Substitutions in an antibody Fv against a Devosia ArsR-type protein

The target, an HTH arsR-type domain-containing protein from unclassified Devosia: MLPSDQFAALADETRCALIDLLRERPRAVHELAAAFAISRPAISRHLRVLKEAGLIGEERDGRENVYSLKRHRLRQLSTWLEQFGPARKVTEKPPEEAQAEFDL

The starting Fv: VH: EVQLQQSGAEIVRSGASVKLSCAASGFSLKNGYVHWVKQRPEQGLEWIGWIFPIYKVTAYAPKFQGKATMTADTSSNTAYLQLSRLTSEDTAVYFCNGLQYVSDYEILNYWGQGTTLTVSS VL: DVLMTQTPLSLPVSLGDQASISCRSSQSLLGSNGNNYLEWYLQKPGQSPKLLIYKGKNRLSGVPDRFSGSGSGTDFTLKISRVEAEDLGVYYCFQSGTLDRTFGGGTKLEIK

A model of the two together, with the target as the first chain:
């Protein structure tokens, strides 16, 4: 139930591409739109879907909004998927300070 | 065993077009960036653009808008650079470069061997 | 659009010397996340470029620790603490802060 909104937001090729571009670094909408053949308003609508699903954040940087991944939220989806895979050894520990490494 | 293999040297007439290729082995191109870089004889490196093959999104340097067209075929694991309306200024070595993020902490950056293009009058 | 200026254009050294190469960008390469989006490449004669440093200061796996990157914003430096023969070639800085990347003009490291 909890991951269904996030999976719905990711079930789109344009939104997956936006996620991968934001993986490299935070970017403004005008930068993101420049990489796609579709209109800037269409890109803005895709970004809104991702933001409303909690997968990206928006911050003002001067006169423009900059988007960034919420990597911990994507990690939550990965953790949910792992329940269906091979069992992990009990000696493995999750990273405690991984938040600082998400911005590549 | 990871490599990018570029197509062989080309000699092409002024005014024609050429399509250079960059084939990956040992990894899939589709999940990262493929950059193209130009180097004229005795000159520095010029960035042409990148393509993200699975999404077919691109960025080009302004100088190469209209000159260069990047494409990719994910089924053959090959990226392409097409150059149009060739002039002597296009005589150069052209490199492809694969960049992929393996994890939050690790990147892979592989270069092809370069393709020499000579534009004859 | 981002102009990258490298100095010097040529840097003659003796083996064992320290070398220092400067790169300046026309706009800040510092992202809102605190990372500097600048890379350093080495191109040896007849070879493809090789990545040495990413995000201003991080050595790629396998790059010797005599290479160090520093700087922030618009001014960046690559230092080689003890130049070896294998270090000779042309060094390029490269900005990855915008979608349309830019190389610097290059610095040739060569023997006196």
């Amino acid at each position: 139930m909890l991951p269904s909104d996030q999976f719905a937001a990711l079930a789109d090729e344009t939104r997956c591409a936006l996620i991968d571009l934001l993986r490299e670094r935070p970017r403004a909408v005008h930068e993101l739109a420049a990489a796609f053949a579709i209109s800037r308003p269409a890109i803005s609508r895709h970004l809104r879907v991702l933001k409303e699903a909690g997968l990206i954040g928006e911050e003002r940087d001067g006169r423009e909004n900059v988007y960034s991944l919420k990597r911990h939220r994507l990690r939550q989806l990965s953790t949910w998927l792992e329940q269906f895979g091979p069992a992990r050894k009990v000696t493995e520990k999750p990273p405690e300070e991984a938040q600082a490494e998400f911005d590549l | 065993e990871v490599q990018l293999q570029q197509s062989g040297a080309e000699i092409v007439r002024s005014g024609a077009s050429v399509k250079l290729s960059c084939a990956a082995s040992g990894f899939s191109l589709k999940n990262g960036y493929v950059h193209w870089v130009k180097q004229r004889p005795e000159q520095g490196l010029e960035w042409i653009g990148w393509i993200f093959p699975i999404y077919k999104v691109t960025a080009y340097a302004p100088k190469f808008q209209g000159k260069a067209t990047m494409t990719a075929d994910t089924s053959s694991n090959t990226a392409y650079l097409q150059l149009s309306r060739l002039t002597s200024e296009d005589t150069a070595v052209y490199f492809c470069n694969g960049l992929q993020y393996v994890s939050d902490y690790e990147i892979l950056n592989y270069w092809g061997q370069g393709t020499t293009l000579t534009v004859s009058s | 659009d981002v102009l990258m200026t490298q100095t010097p254009l040529s840097l003659p050294v003796s083996l064992g010397d320290q070398a220092s190469i400067s790169c300046r960008s026309s706009q800040s390469l510092l992202g809102s996340n605190g990372n500097n989006y600048l890379e350093w490449y080495l191109q040896k004669p007849g070879q493809s470029p090789k990545l040495l440093i990413y995000k201003g200061k991080n050595r790629l796996s396998g790059v010797p620790d005599r290479f160090s990157g520093s700087g922030s914003g618009t001014d960046f430096t690559l230092k080689i603490s003890r130049v070896e023969a294998e270090d000779l070639g042309v060094y390029y800085c490269f900005q990855s802060g915008t979608l349309d990347r830019t190389f610097g003009g290059g610095t040739k490291l060569e023997i006196k």

The site runs from a helix bearing Asp20, Leu21, Arg23 and Glu24, through the Arg25, Pro26 and Arg27 loop, to Glu31, Ala35 and Phe36. Target residues have no prefix, while H: and L: mark the antibody's heavy and light chains, each numbered sequentially. All structures and binding changes here are computed, not measured. Each step is compared with the parent sequence, the best design so far.

Step 1 changes L:Ser32 to Val and L:Asn33 to Asp in CDR-L1, and predicted binding improves. Serine only grazes Pro26 and Val66, whereas valine packs against both and Glu59. Position 33 rests on Pro26 either way. The added nonpolar contact is a plausible cause, though it is not tested alone. Both substitutions carry forward.

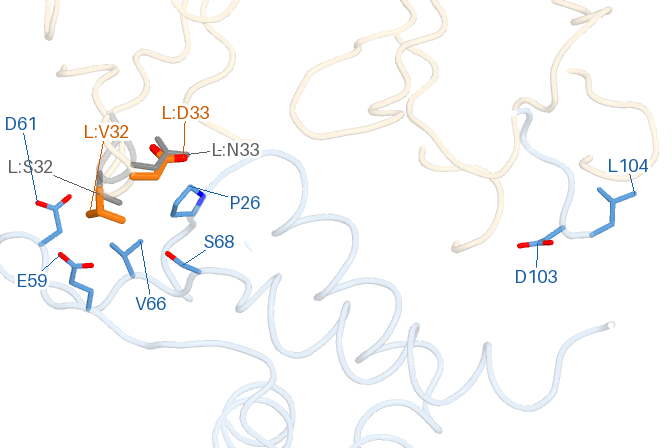
L:Ser32 to Val and L:Asn33 to Asp near Pro26, Glu59 and Val66, with old side chains gray, new ones orange and target residues blue. Here and below, any dashes link polar atoms that lie close in one sampled model; some don't hold up in repeat predictions, and the text doesn't count them.

Step 2, with L:Asp33 to Glu, L:Tyr37 to Phe and L:Thr98 to Val, looks like a far worse binder in the model. In the parent, these residues respectively touch Pro26, lie against Arg25 and skim Arg25, Arg27 and Glu31. The variant cannot be placed reliably, so the cause is unresolved.

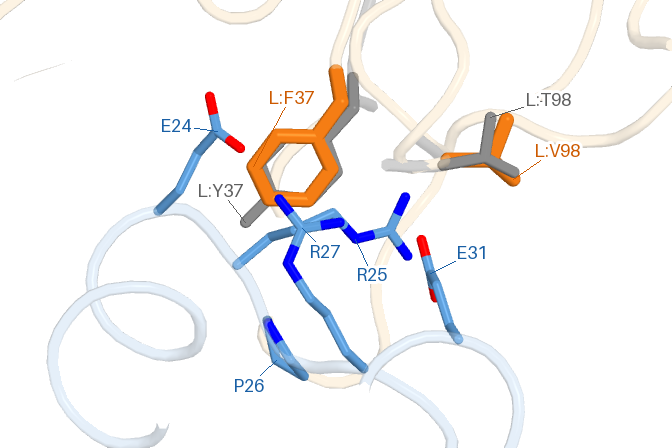
L:Tyr37 to Phe and L:Thr98 to Val beside Arg25, Pro26, Arg27 and Glu31.

Step 3 introduces H:Tyr101 to Phe in CDR-H3 and leaves predicted affinity about the same. The hydrogen bond to Glu24 goes with the hydroxyl, but the ring still packs there and the backbone still bonds to Arg23. H:Tyr33 gains a hydrogen bond to Glu24, perhaps compensating. The parent stays.

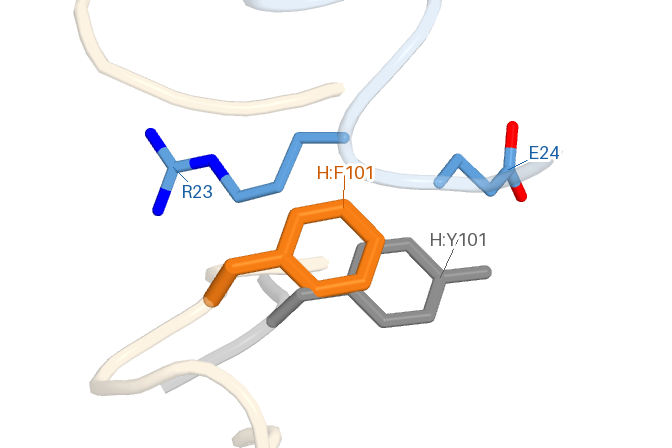
H:Tyr101 to Phe beside Arg23 and Glu24.

For step 4, modelling L:Tyr37 to Val with L:Thr98 to Val suggests far poorer binding, with no dependable pose. Like step 2, it removes both the tyrosine against Arg25 and the threonine hydroxyl near the charged loop. Either loss could be responsible.

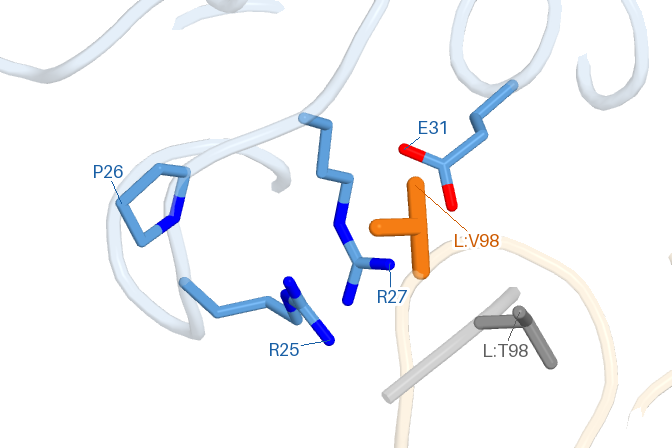
L:Thr98 to Val near Arg25, Arg27 and Glu31, with the variant laid onto the earlier design's pose.

When step 5 changes H:Phe52 to Trp in CDR-H2, predicted binding is greatly weakened. Phenylalanine packs against Asp20, while the tryptophan variant finds no convincing pose. The larger ring may not fit against this helix.

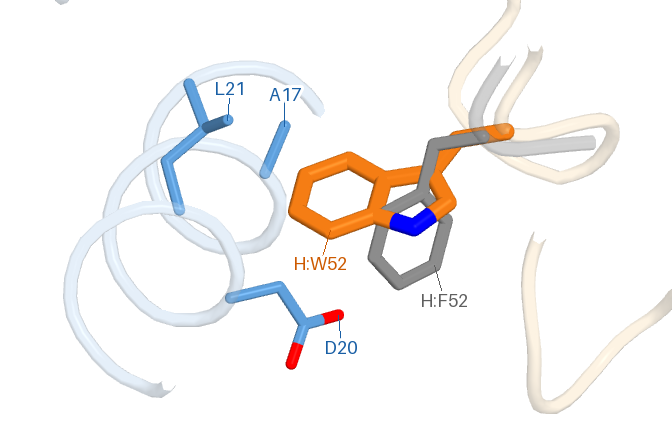
H:Phe52 to Trp beside Ala17, Asp20 and Leu21.

The step 6 variant, H:Asp104 to Glu with L:Leu99 to Ser and L:Arg101 to Tyr, is expected to bind better. L:Arg101 forms a salt bridge with Glu24 but sits close to the positive Arg27. Tyrosine hydrogen bonds to Glu24 without that repulsion. Serine keeps leucine's contact with Glu31 but leaves Arg27, and H:Tyr33 now bonds to Glu24 and Arg27. The backbone bond to Arg25 moves from L:Gly97 to L:Ser96. Together these changes may outweigh the lost salt bridges, including that of H:Asp104 with Arg71, which glutamate only brushes. All three substitutions are kept.

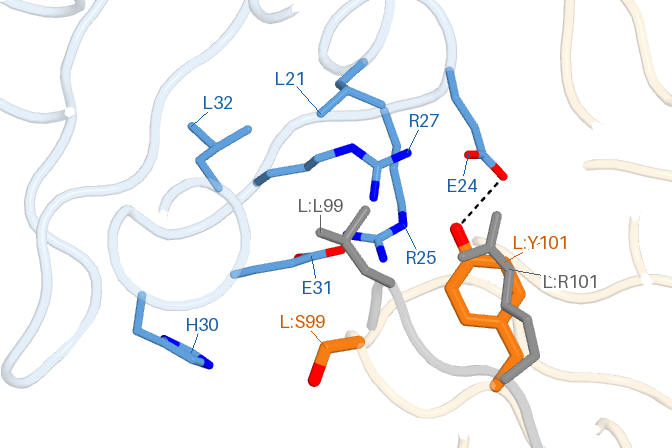
L:Leu99 to Ser and L:Arg101 to Tyr around Glu24, Arg27 and Glu31.

Step 7 introduces H:Trp50 to Ala, H:Leu99 to Ile and H:Tyr101 to His, and computed affinity falls. Alanine loses tryptophan's packing on Leu21, isoleucine loses a faint contact with Glu24, and histidine lacks tyrosine's hydrogen bond to Glu24. The pose shifts, and H:Tyr33 lets go of Leu21 and Arg27. Losing aromatic cover on Leu21 is a likely contributor, even though H:Phe52 moves onto it.

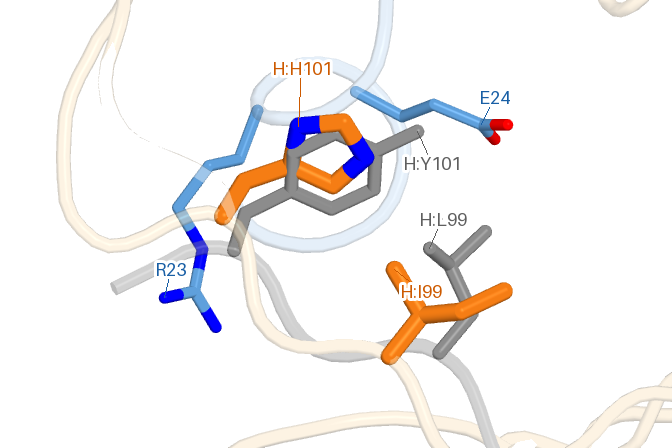
H:Tyr101 to His and H:Leu99 to Ile near Arg23 and Glu24.

In step 8, modelling H:Tyr105 to Asn suggests better binding. Neither residue makes lasting contact with the target, but L:Tyr101 gains a hydrogen bond to Arg25, so the effect is probably indirect. Asparagine joins the parent sequence.

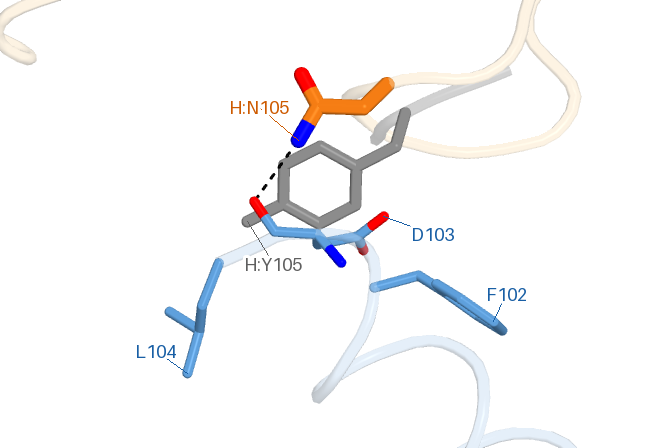
H:Tyr105 to Asn with the target's Phe102, Asp103 and Leu104.

When step 9 makes H:Ser103 to Asn, H:Asn105 to Lys and L:Ser96 to Glu, predicted binding drops steeply. Neither heavy-chain position holds the target before or after. L:Glu96 retains the backbone bond to Arg25 but brings a negative charge close to Glu24, making repulsion the likeliest explanation.

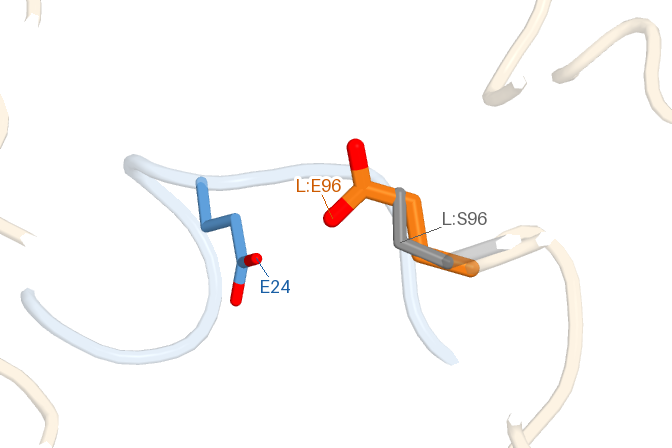
L:Ser96 to Glu beside Glu24.

Step 10, H:Tyr33 to Phe with L:Asp33 to Pro, looks like a worse binder in the model. Phenylalanine still packs on Leu21 and Glu24 but cannot hydrogen bond to Glu24 or Arg27, and proline loses aspartate's contact with Pro26. As the pose shifts, L:Val32 leaves Pro26 and Val66, and L:Tyr101 loses its bond to Arg25. Either substitution could be the cause.

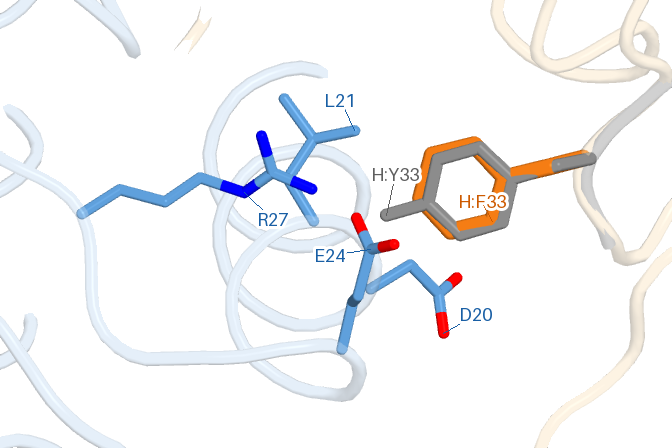
H:Tyr33 to Phe near Leu21, Glu24 and Arg27, with the old binder laid onto the new pose.

Step 11 introduces H:Val57 to Asp and sharply lowers predicted affinity, leaving no trustworthy pose. Valine sits on Ala35 and Phe36, a nonpolar patch where burying a carboxylate would presumably be costly.

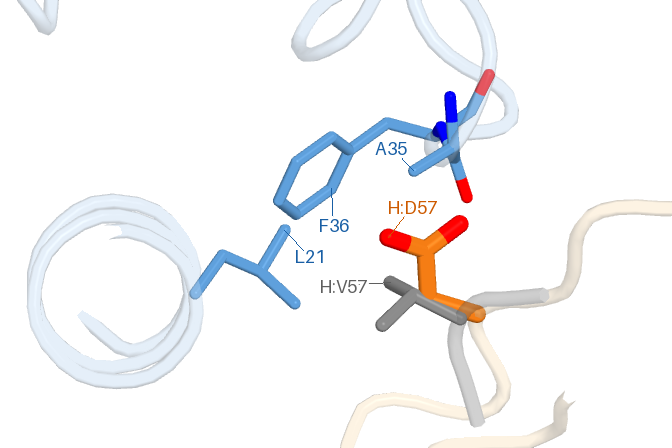
H:Val57 to Asp near Leu21, Ala35 and Phe36, with the variant laid onto the earlier design's pose.

For step 12, modelling H:Val57 to Ile, L:Asp33 to Ala and L:Ser96 to Val suggests poorer binding. Isoleucine keeps Ala35 and Phe36 and also reaches Leu21, and L:Val96 preserves the backbone bond to Arg25. Alanine has less contact with Pro26 than aspartate does, but that is the only evident loss and may not explain the result.

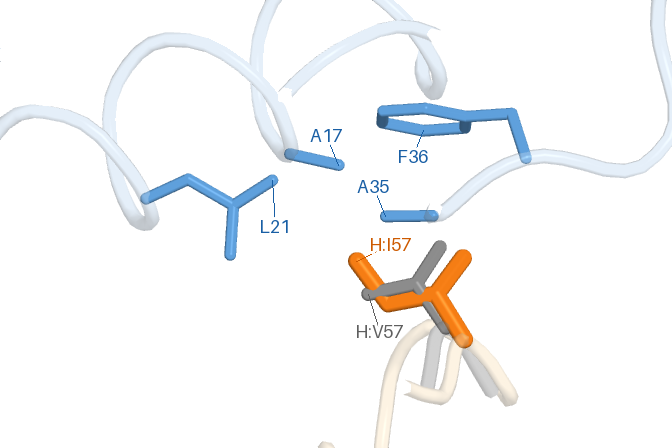
H:Val57 to Ile beside Leu21, Ala35 and Phe36.

When step 13 changes H:Ser103 to Leu, predicted binding is essentially unchanged. Neither side chain engages the target consistently, so the added bulk seems to have nothing to grip. Serine stays.

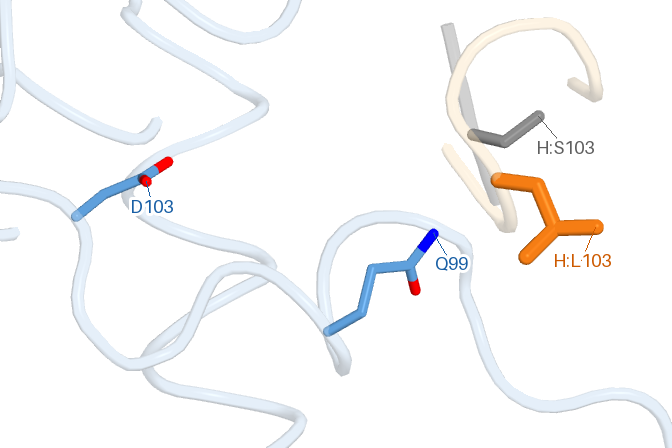
H:Ser103 to Leu with the target's Gln99 and Asp103.

Step 14 retries H:Tyr101 to Phe on the current parent, and it looks neither better nor worse in the model. The bond to Glu24 disappears, while packing on Arg23 and Glu24 and the backbone bond to Arg23 persist. The hydroxyl appears dispensable, though the parent keeps it.

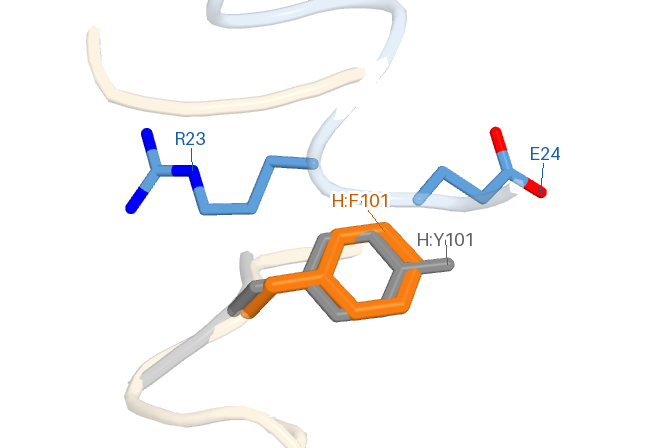
H:Tyr101 to Phe with Arg23 and Glu24.

Step 15 introduces H:Phe52 to Leu and L:Tyr101 to Trp, and predicted affinity falls a long way. Leucine still packs on Asp20, but tryptophan replaces hydrogen bonds to Glu24 and Arg25 with packing alone. Bonds from H:Tyr33 to Glu24, H:Tyr55 to Asp20 and the H:Tyr101 backbone to Arg23 also vanish. The pair seems to disturb the wider polar network.

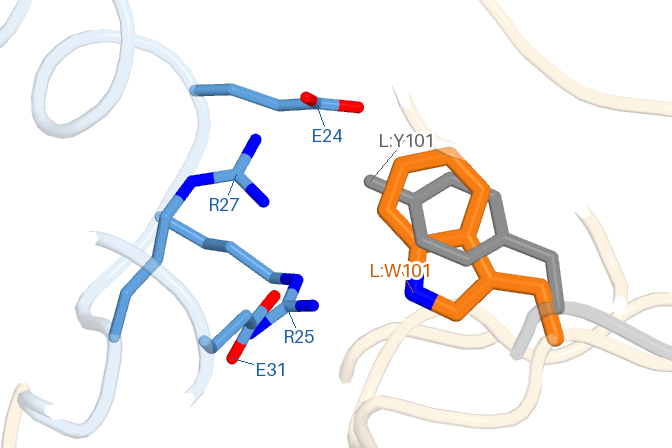
L:Tyr101 to Trp among Glu24, Arg25, Arg27 and Glu31.

In step 16, modelling H:Ile54 to Arg with L:Gly97 to Ala suggests better binding. Position 54 makes no stable target contact with either side chain. Glycine only skims Arg25, whereas alanine's backbone hydrogen bonds to it, perhaps because the less flexible residue steadies CDR-L3. Their contributions cannot be separated, and both carry forward.

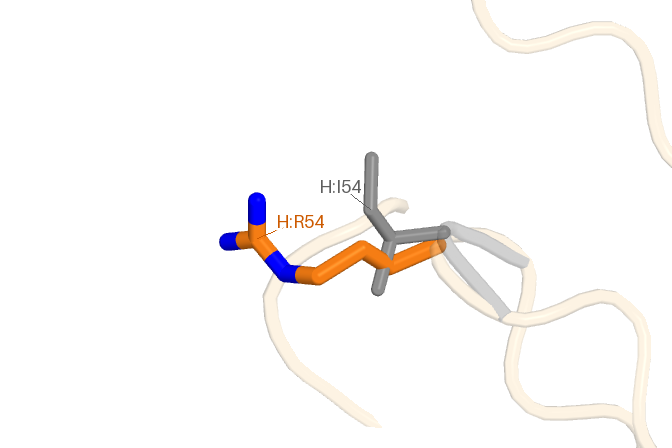
H:Ile54 to Arg, with no target residue close enough to be drawn.

When step 17 changes L:Gly31 to Leu, predicted binding stays about level. Leucine packs on Arg25 and Pro26, where glycine has no regular contact, but L:Val32 loses Val66. Gain and loss may cancel, and glycine stays.

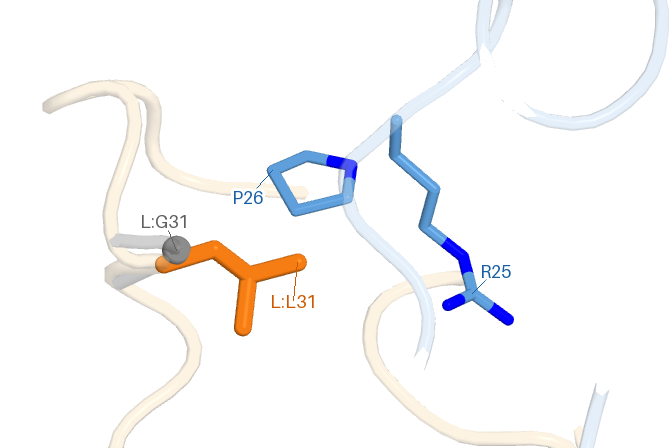
L:Gly31 to Leu beside Arg25 and Pro26.

The best design is the step 16 variant, which carries the substitutions from steps 1, 6, 8 and 16. It has a confidently modelled interface and is predicted to bind far better than the start.

Its sequence: VH: EVQLQQSGAEIVRSGASVKLSCAASGFSLKNGYVHWVKQRPEQGLEWIGWIFPRYKVTAYAPKFQGKATMTADTSSNTAYLQLSRLTSEDTAVYFCNGLQYVSENEILNYWGQGTTLTVSS VL: DVLMTQTPLSLPVSLGDQASISCRSSQSLLGVDGNNYLEWYLQKPGQSPKLLIYKGKNRLSGVPDRFSGSGSGTDFTLKISRVEAEDLGVYYCFQSATSDYTFGGGTKLEIK

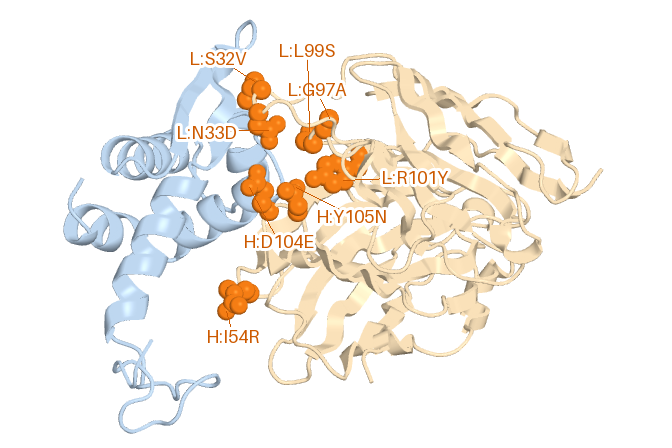
The final complex, with the target pale blue, the binder pale orange and side chains that differ from the start as orange spheres.

Along the target's Asp20 to Glu24 helix, the predictions favor aromatic residues: H:Tyr33 and H:Trp50 on Leu21, H:Phe52 and H:Tyr55 on Asp20, and either Tyr or Phe at H:101. The nonpolar patches suit modest hydrophobic side chains, with H:Val57 on Ala35 and Phe36, and L:Val32 on Pro26 and Val66.

The charged cluster of Glu24, Arg25 and Arg27 appears to prefer neutral hydrogen-bonding partners. These are the hydroxyls of H:Tyr33 and L:Tyr101 and the backbone of L:Ser96, L:Ala97 and L:Thr98, with L:Tyr37 and L:Asp33 packing on the loop alongside.

The clearest things to avoid in these predictions are Trp at H:52 and Asp at H:57. Evidence from combined substitutions also argues against an acid at L:96, stripping the rings from around Leu21, removing the H:Tyr33 or L:Tyr101 hydroxyl, and replacing L:Tyr37 and L:Thr98 together.